Designing a minibinder against a Malvoideae LRR domain protein

The target is the disease resistance R13L4/SHOC-2-like LRR domain-containing protein from Malvoideae.

Target sequence: MPRSSHLRVLCLSGYCIDELPHQIGGLIRLRYFNLSHTRIKSLPDSLGSLINLQTLILHGCKNLIKLPRAIGNLLNLHVLDLTDTVNLTEMPMHIGNLKNLQILSKFVVQKDGGPNIGELKGLLHLRKELSIRGLQNVVDTRDARECILKDKQGLDSLELQWSHRGHGTNDRQ

Starting binder: MEEEEWVEIQIIGFKNLEELREKIKEVVLKFKIDILKMTVKINLKKKEATLYIPESGIGGNPEEAKGYVAN

Computed backbone of the complex, before any changes:
């Protein structure tokens, strides 16, 4: 336990786990955390203690519904990989504070609560691809235009969807 | 019973995202597309976009929309 506090890399990709203990917050030197293809349903609020975290991989976490607010405190985060998080419907508050973010693969606009799409304005270093879901919930289209049309010079591709789900066949099996 | 088929519509030749937005509006009106069922995938480097719409989201004849390329 105490010896783990120096750990910088933790990869649990593919493990059959559905939750993390609060003690994960004790890994204060952690820089890379890979939980891809796990059955994680949620992440503990103690995740916010990992202030050195630069990379969080949640690719293929199909049971993940929401991210804890504490992610907005991870100011050193460069990569938040939410690819194939098919059930994710809530984004962490204050995601716009993550000014170093280079990879944000998914952003979901919630009907009530959650971060405003305008928070994407502050994410000037985004690269590769971004999928924006729930665009039907955007109240002011000017904010959406400014976020999509301005200052996203590093992006290779953009996917836009006016619902939380595509054709609905992606998690059947 | 059967999975719903999806229509792909290509949009090419736009110079910027504003021009793409105008072209999307034209295509949506042409085929009476239900925007709530539409997914837009944009390759920003190549300046190419693909609209993915289930047949239930096409107000007119889905066969007329299949393989359509807006230029």
């Amino acid at each position: 336990m105490p010896r783990s506090s120096h750990l910088r890399v933790l990869c649990l990709s593919g493990y059959c786990i559905d939750e993390l203990p609060h003690q994960i917050g004790g890994l204060i030197r952690l820089r890379y955390f890979n939980l891809s293809h796990t059955r994680i349903k949620s992440l503990p609020d103690s995740l916010g203690s990992l202030i050195n975290l630069q990379t969080l991989i949640l690719h293929g976490c199909k049971n993940l519904i929401k991210l804890p607010r504490a992610i907005g405190n991870l100011l050193n985060l460069h990569v938040l990989d939410l690819t194939d998080t098919v059930n994710l419907t809530e984004m962490p508050m204050h995601i716009g504070n993550l000014k170093n973010l280079q990879i944000l693969s998914k952003f979901v606009v919630q009907k009530d609560g959650g971060p405003n799409i305008g928070e994407l304005k502050g994410l000037l270093h985004l690269r590769k691809e971004l999928s924006i879901r729930g665009l039907q919930n955007v109240v002011d289209t000017r904010d959406a235009r400014e976020c999509i049309l301005k200052d996203k010079q590093g992006l290779d591709s953009l996917e836009l969807q006016w619902s939380h789900r595509g054709h609905g066949t992606n998690d059947r099996q | 019973m059967e999975e719903e088929e999806w229509v792909e519509i290509q949009i090419i030749g736009f110079k910027n995202l504003e021009e793409l937005r105008e072209k999307i509006k034209e295509v949506v009106l042409k085929f009476k597309i239900d925007i709530l069922k539409m997914t837009v995938k944009i390759n920003l480097k190549k300046k190419e976009a693909t609209l993915y719409i289930p047949e239930s989201g096409i107000g007119g004849n889905p066969e007329e929309a299949k393989g359509y390329v807006a230029n």

All structures and outcomes here were computed, and none was measured in an experiment.

Variant 1. The starting binder, as the first template, received V40I, I42M and L44A. Val40 and Ile42, in its second strand, had packed against target Trp162 and Leu158, and the loop residue Leu44 against target Leu155, Asp156 and Ser157. The set was predicted to be strongly deleterious. Backbone hydrogen bonds survived in a shifted pose, but Met42 no longer packed on Leu158 and Ala44 reached only Asp156. Lost hydrophobic contact was a plausible cause, though no single change could be blamed.

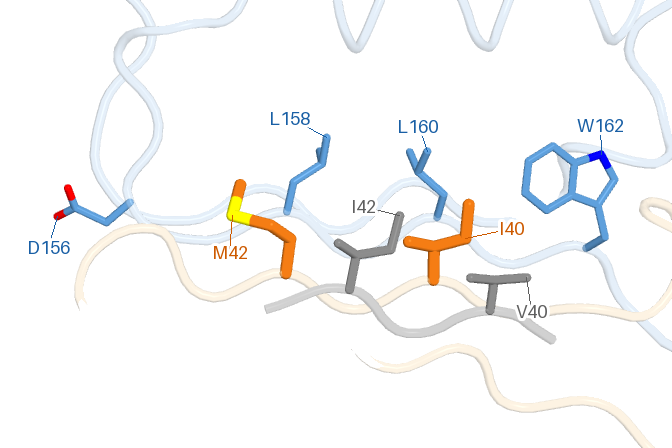
V40I and I42M near target Asp156, Leu158, Leu160 and Trp162, with old side chains gray, new ones orange and target residues blue. These views use one predicted model apiece and draw its polar contacts as dashes; the discussion ignores those that don't recur across predictions.

Variant 2. L36Q replaced a binder loop residue that only grazed target Gln136, Trp162 and Ser163. The prediction was neutral, and the template was kept. Glutamine made the same faint contacts, suggesting that this peripheral position did not need a hydrophobic side chain.

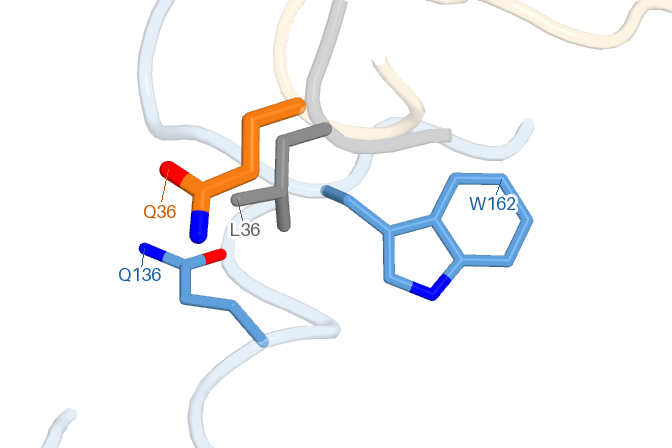
L36Q beside target Gln136 and Trp162.

Variant 3. L29A shortened a side chain in the binder's first helix that had no lasting contact with the target. It was predicted to be neutral and was not carried forward. Alanine, which suits helices well, also stayed clear of the target.

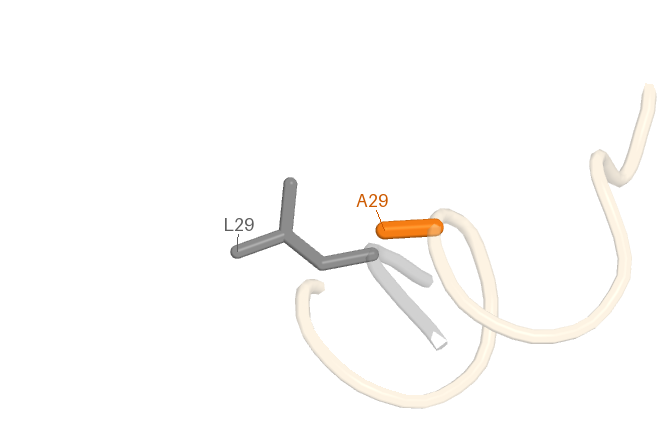
L29A, with no target residue near enough to draw.

Variant 4. L44Q put a polar amide in place of the binder leucine resting on target Leu155, Asp156 and Ser157. This was predicted to be deleterious. The pose moved, with Gln44 hydrogen bonding to the backbone of target Lys152 and Leu155 and lying against Gln153. These polar contacts apparently did not make up for the leucine's packing.

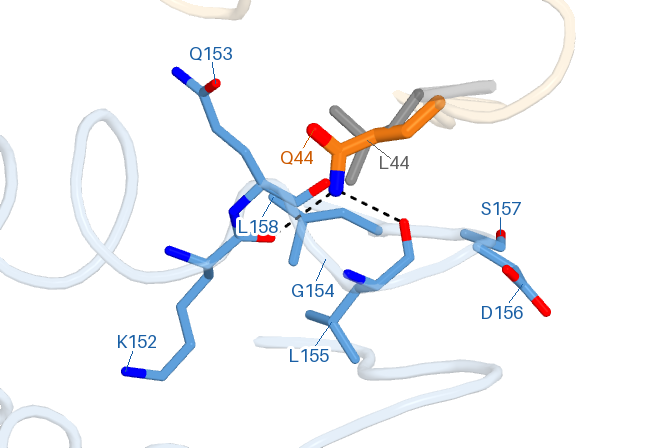
L44Q beside the target stretch from Lys152 to Leu158.

Variant 5. E3A, L17Y and I42V were combined. Binder Glu3 had no steady contact, Leu17 in the first helix lay against target Ile148 and Leu149, and Ile42 against target Leu158. Together they were predicted to be neutral, so the template stood. In a shifted pose, Tyr17 met target Ala144, Arg145 and Leu149, while Val42 kept only its backbone bond to Leu158. Gains and losses may have cancelled.

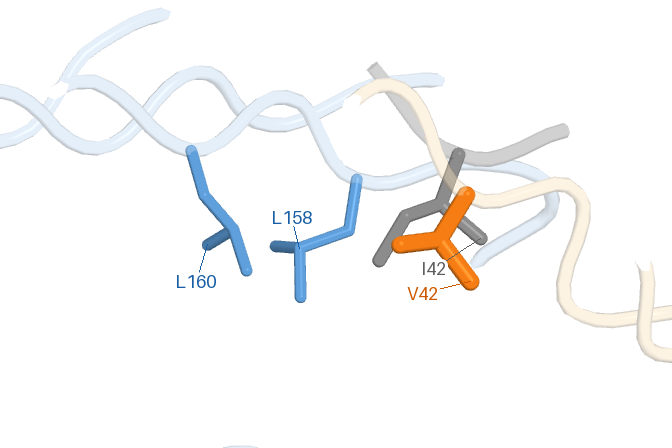
I42V near target Leu158 and Leu160.

Variant 6. Next came E18Y, V40L and I42V. The binder's helical Glu18 had brushed target Leu149, while Val40 and Ile42 covered target Trp162 and Leu158. The predicted effect was deleterious. The pose shifted and Tyr18 reached target Glu146, but Leu40 traded Trp162 for Leu160 and Val42 again lost its packing. Since I42V had been tolerated in variant 5, the other changes or the combination seemed more likely responsible.

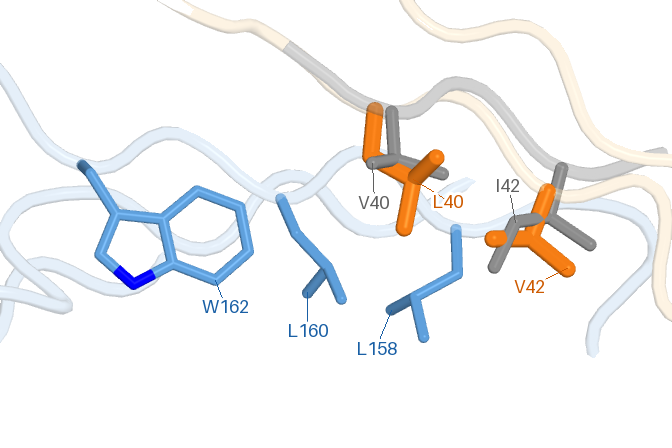
V40L and I42V with target Leu158, Leu160 and Trp162.

Variant 7. K45E reversed the charge of a binder loop residue in slight contact with target Asp156. The reversal was predicted to be deleterious. Glu45 placed its carboxylate near that of Asp156, so repulsion was the likely explanation.

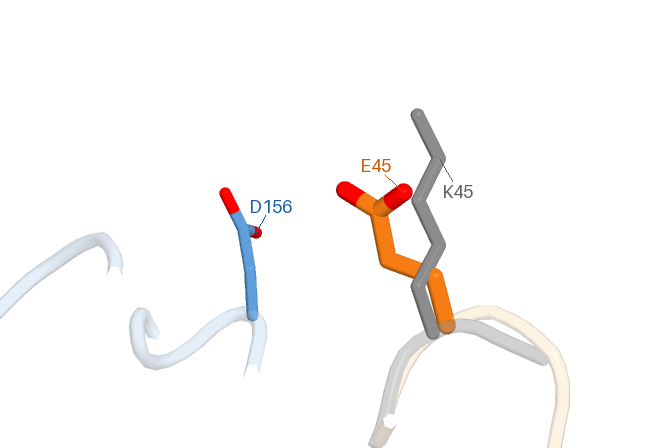
K45E next to target Asp156.

Variant 8. L44Y placed an aromatic ring where the binder's leucine had met target Leu155, Asp156 and Ser157. It was predicted to be deleterious. Tyr44 retained those contacts and added target Leu158, so the contacts alone did not explain the result. Taken with variant 4, it suggested a site suited to leucine's size and nonpolar character.

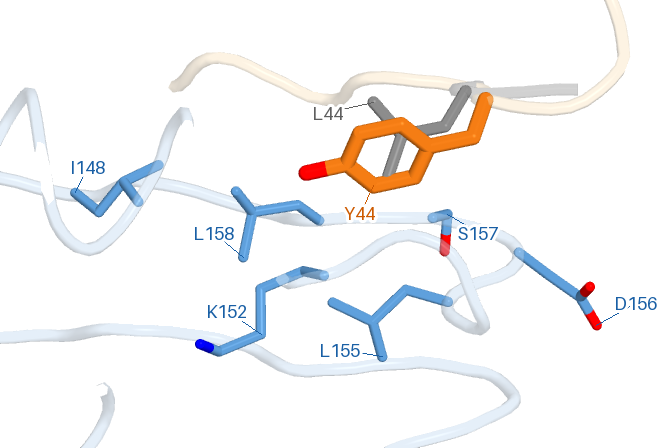
L44Y among target Ile148, Lys152 and Leu155 through Leu158.

Variant 9. I42F enlarged the binder strand residue that both packed on target Leu158 and hydrogen bonded to its backbone. The change was predicted to be strongly deleterious, and no reliable binding pose emerged. The rigid ring may have been too bulky to let the two strands pair.

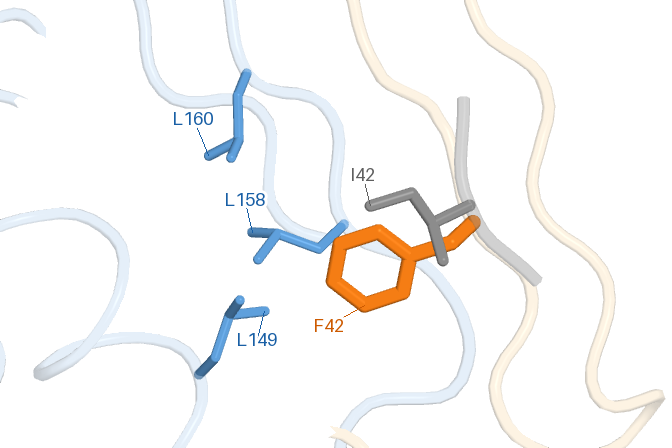
I42F near target Leu149, Leu158 and Leu160.

Variant 10. G57R added a long, positive side chain at a binder loop position with no stable target contact. It was predicted to be strongly beneficial and became the template. Arg57 made no steady contact either, but binder Lys37 and Met38 gained backbone hydrogen bonds to target Trp162, and binder Lys41 packed on target Glu159. The effect appeared indirect: replacing a flexible glycine may have steadied the binder and extended its strand pairing.

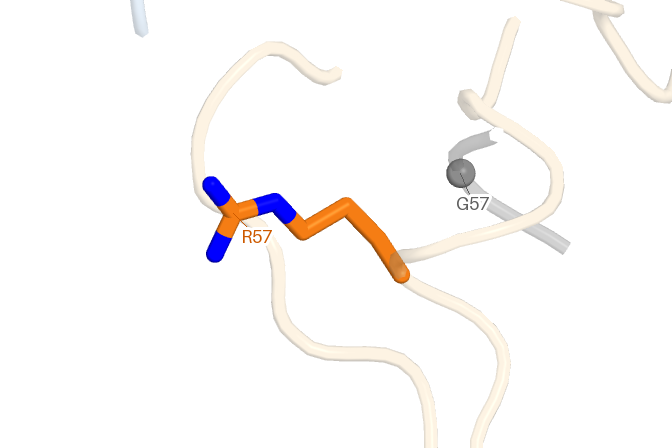
G57R, with no target residue within drawing range.

Variant 11. E18K, T39S and V40I were made on the new template. Binder Glu18 had skimmed target Leu149, and Val40 had packed on target Trp162. Thr39, in the second strand, lay against target Glu159 and Gln161 and hydrogen bonded to the His167 backbone. The trio was predicted to be strongly deleterious. Ser39 kept only Gln161, the pose shifted, and binder Lys37 lost its bond to Trp162 and Lys41 its salt bridge to Glu159. Threonine's methyl group may have mattered, although V40I had also been part of variant 1.

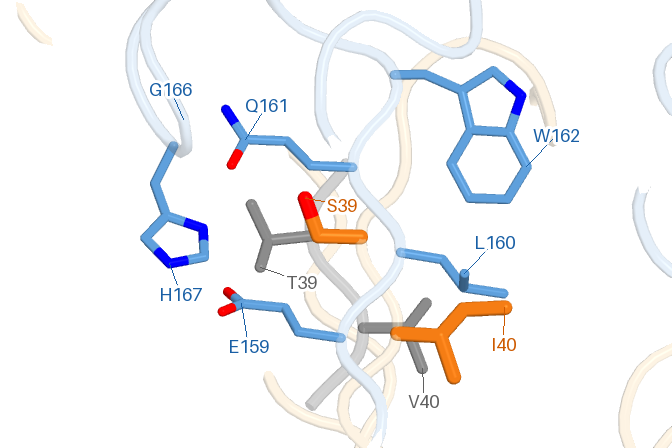
V40I and T39S with target Glu159 through Trp162, Gly166 and His167.

Variant 12. V40M, I42N and K45H altered the binder residues packing on target Trp162 and Leu158, along with the lysine that now formed a salt bridge to target Asp156. The prediction was strongly deleterious, and the binder could not be placed with confidence. Losing two beta-branched, strand-favoring residues and a positive charge together probably undermined the pairing.

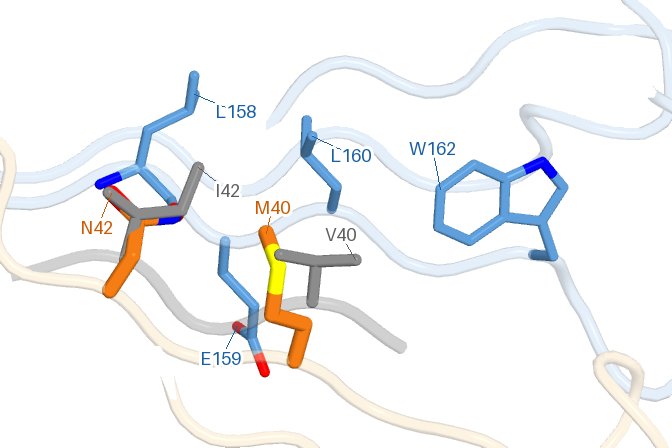
I42N and V40M near target Leu158, Glu159, Leu160 and Trp162.

Variant 13. This variant carried R21L, E22D and K37G. In the binder's first helix, Arg21 lay against target Leu149 and the like-charged Arg145, while Glu22 had no steady partner. Lys37 bonded to target Trp162 through its backbone. The combination was predicted to be beneficial and became the template. Leu21 kept the packing without the positive charge, Asp22 formed a salt bridge with Arg145, and Gly37 preserved the backbone bond. Better charge matching around Arg145 was the likeliest reason, though the changes were not tested separately.

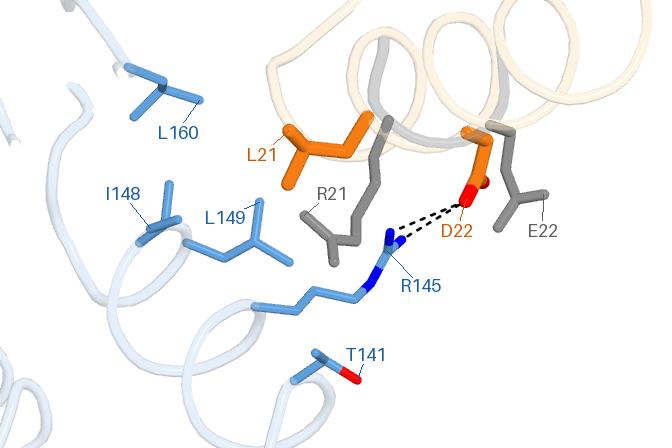
R21L and E22D with target Thr141, Arg145, Ile148, Leu149 and Leu160.

Variant 14. L17F, T39V and V40S followed. Binder Leu17 had touched target Ile148, Leu149 and Leu158, Thr39 target Glu159, Gln161 and His167, and Val40 target Trp162. They were predicted to be strongly deleterious as a group. Phe17 added target Leu160, but Val39 lost its contact with His167 and Ser40 no longer packed on Trp162. Removing a hydrogen-bonding hydroxyl at one position and a nonpolar surface at the next probably outweighed the extra helix contact.

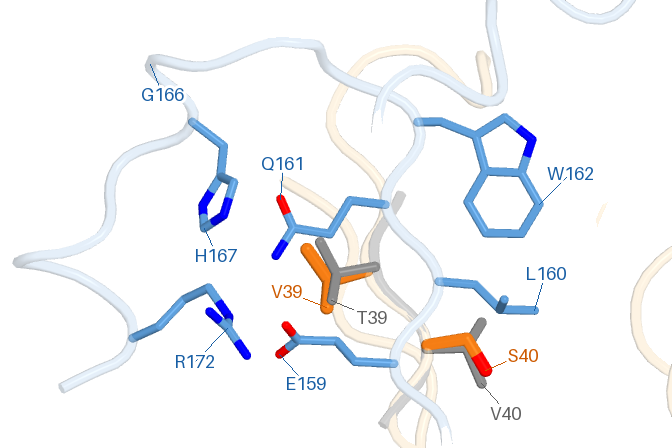
T39V and V40S near target Glu159 through Trp162, Gly166, His167 and Arg172.

Variant 15. M1D, I11V and I35P were introduced together. Of the old binder residues, only Ile35, in a loop, touched the target steadily, at Trp162. The result was predicted to be neutral, and the template was retained. Pro35 still packed on Trp162, consistent with a small nonpolar side chain being enough there. A new salt bridge from Asp1 to target Arg172 brought no evident net gain.

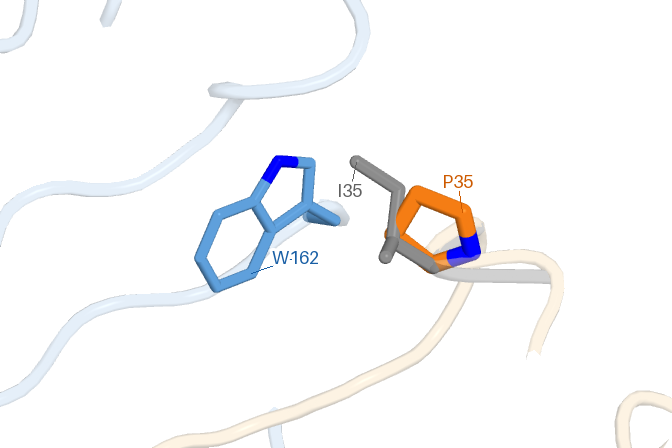
I35P beside target Trp162.

Variant 16. I35E, M38N and K45D replaced two binder side chains resting on target Trp162 and the lysine paired with target Asp156. This set was predicted to be strongly deleterious, with no dependable pose. Polar groups likely suited the tryptophan ring poorly, and Asp45 would have repeated the charge mismatch of variant 7.

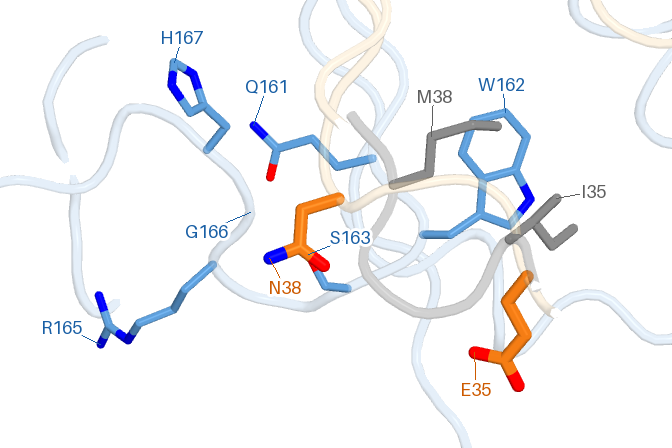
I35E and M38N laid onto the template's pose, near target Gln161, Trp162, Ser163 and Arg165 through His167.

Variant 17. N43E, L44Y and K45L changed consecutive binder residues around target Asp156. Asn43 had grazed it, Leu44 had packed on it and on target Leu155, and Lys45 had formed the salt bridge. The predicted outcome was strongly deleterious. Tyr44 spread as far as target Leu158, Leu45 hardly reached Asp156, and Glu43 brought a negative charge close by. Poorer electrostatics may have added to the cost seen for L44Y alone.

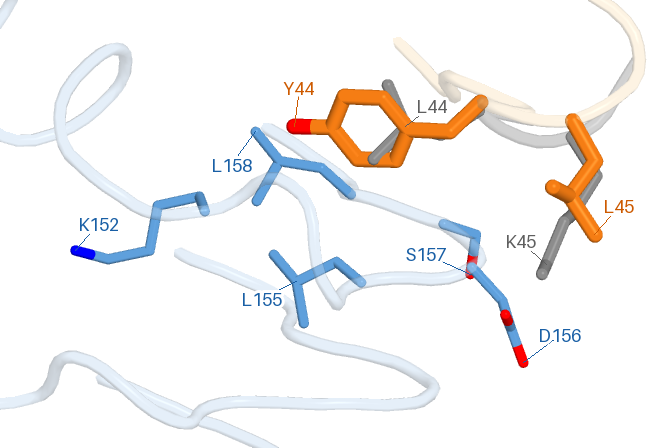
L44Y and K45L with target Lys152 and Leu155 through Leu158.

Variant 18. L20A, L21Y and K25E all fell in the binder's first helix, where Leu21 packed on target Arg145 and Leu149, and Leu20 and Lys25 had no persistent contacts. The changes were predicted to be beneficial and were kept. Tyr21 held the same partners as leucine, and Glu25 formed another salt bridge to Arg145, although binder Leu17 lost contact with target Ile148. Charge complementarity again offered a reasonable explanation, but no variant isolated it.

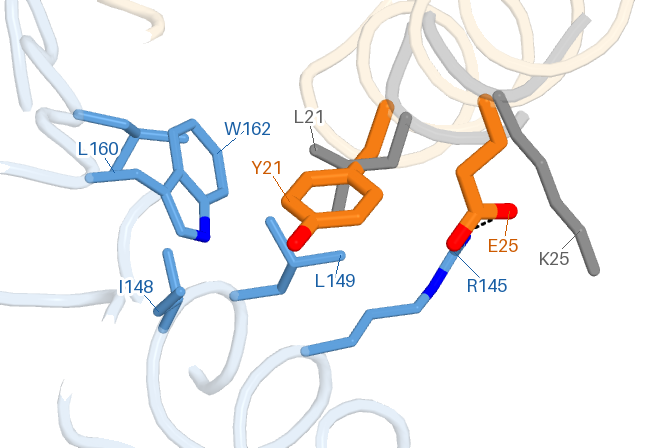
L21Y and K25E near target Arg145, Ile148, Leu149, Leu160 and Trp162.

The best design was variant 18, which carried L20A, R21Y, E22D, K25E, K37G and G57R relative to the start. It was predicted to be a large improvement, with a confidently modelled interface.

Final binder: MEEEEWVEIQIIGFKNLEEAYDKIEEVVLKFKIDILGMTVKINLKKKEATLYIPESRIGGNPEEAKGYVAN

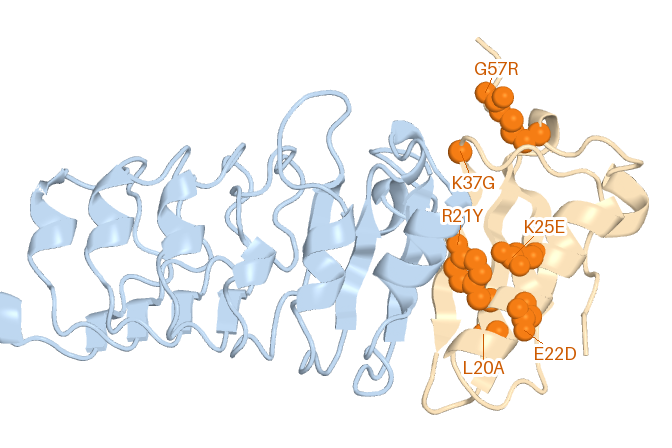
The whole final complex, with the target pale blue, the binder pale orange and side chains that differ from the start as orange spheres.

For this target, the predictions favor a binder strand that pairs with the backbone at target Asp156, Leu158, Leu160 and Trp162. Along that stretch, they favor nonpolar binder residues at 35, 38 and 40 against Trp162, threonine at 39 toward His167, isoleucine at 42 against Leu158, and leucine at 44 against Leu155. Lysines at 41 and 45 complement target Glu159 and Asp156. On the binder helix, the preference is for hydrophobic or aromatic residues at 17 and 21 over target Leu149, with acidic residues at 22 and 25 facing target Arg145. Arginine is favored over glycine at binder position 57, despite making no steady contact.

The predictions argue against phenylalanine at binder position 42, glutamine or tyrosine at 44, and a negative charge at 45. Every replacement of binder Thr39 or Val40 also came in a variant predicted to be deleterious, though always alongside other changes, so the safer choice is to keep both.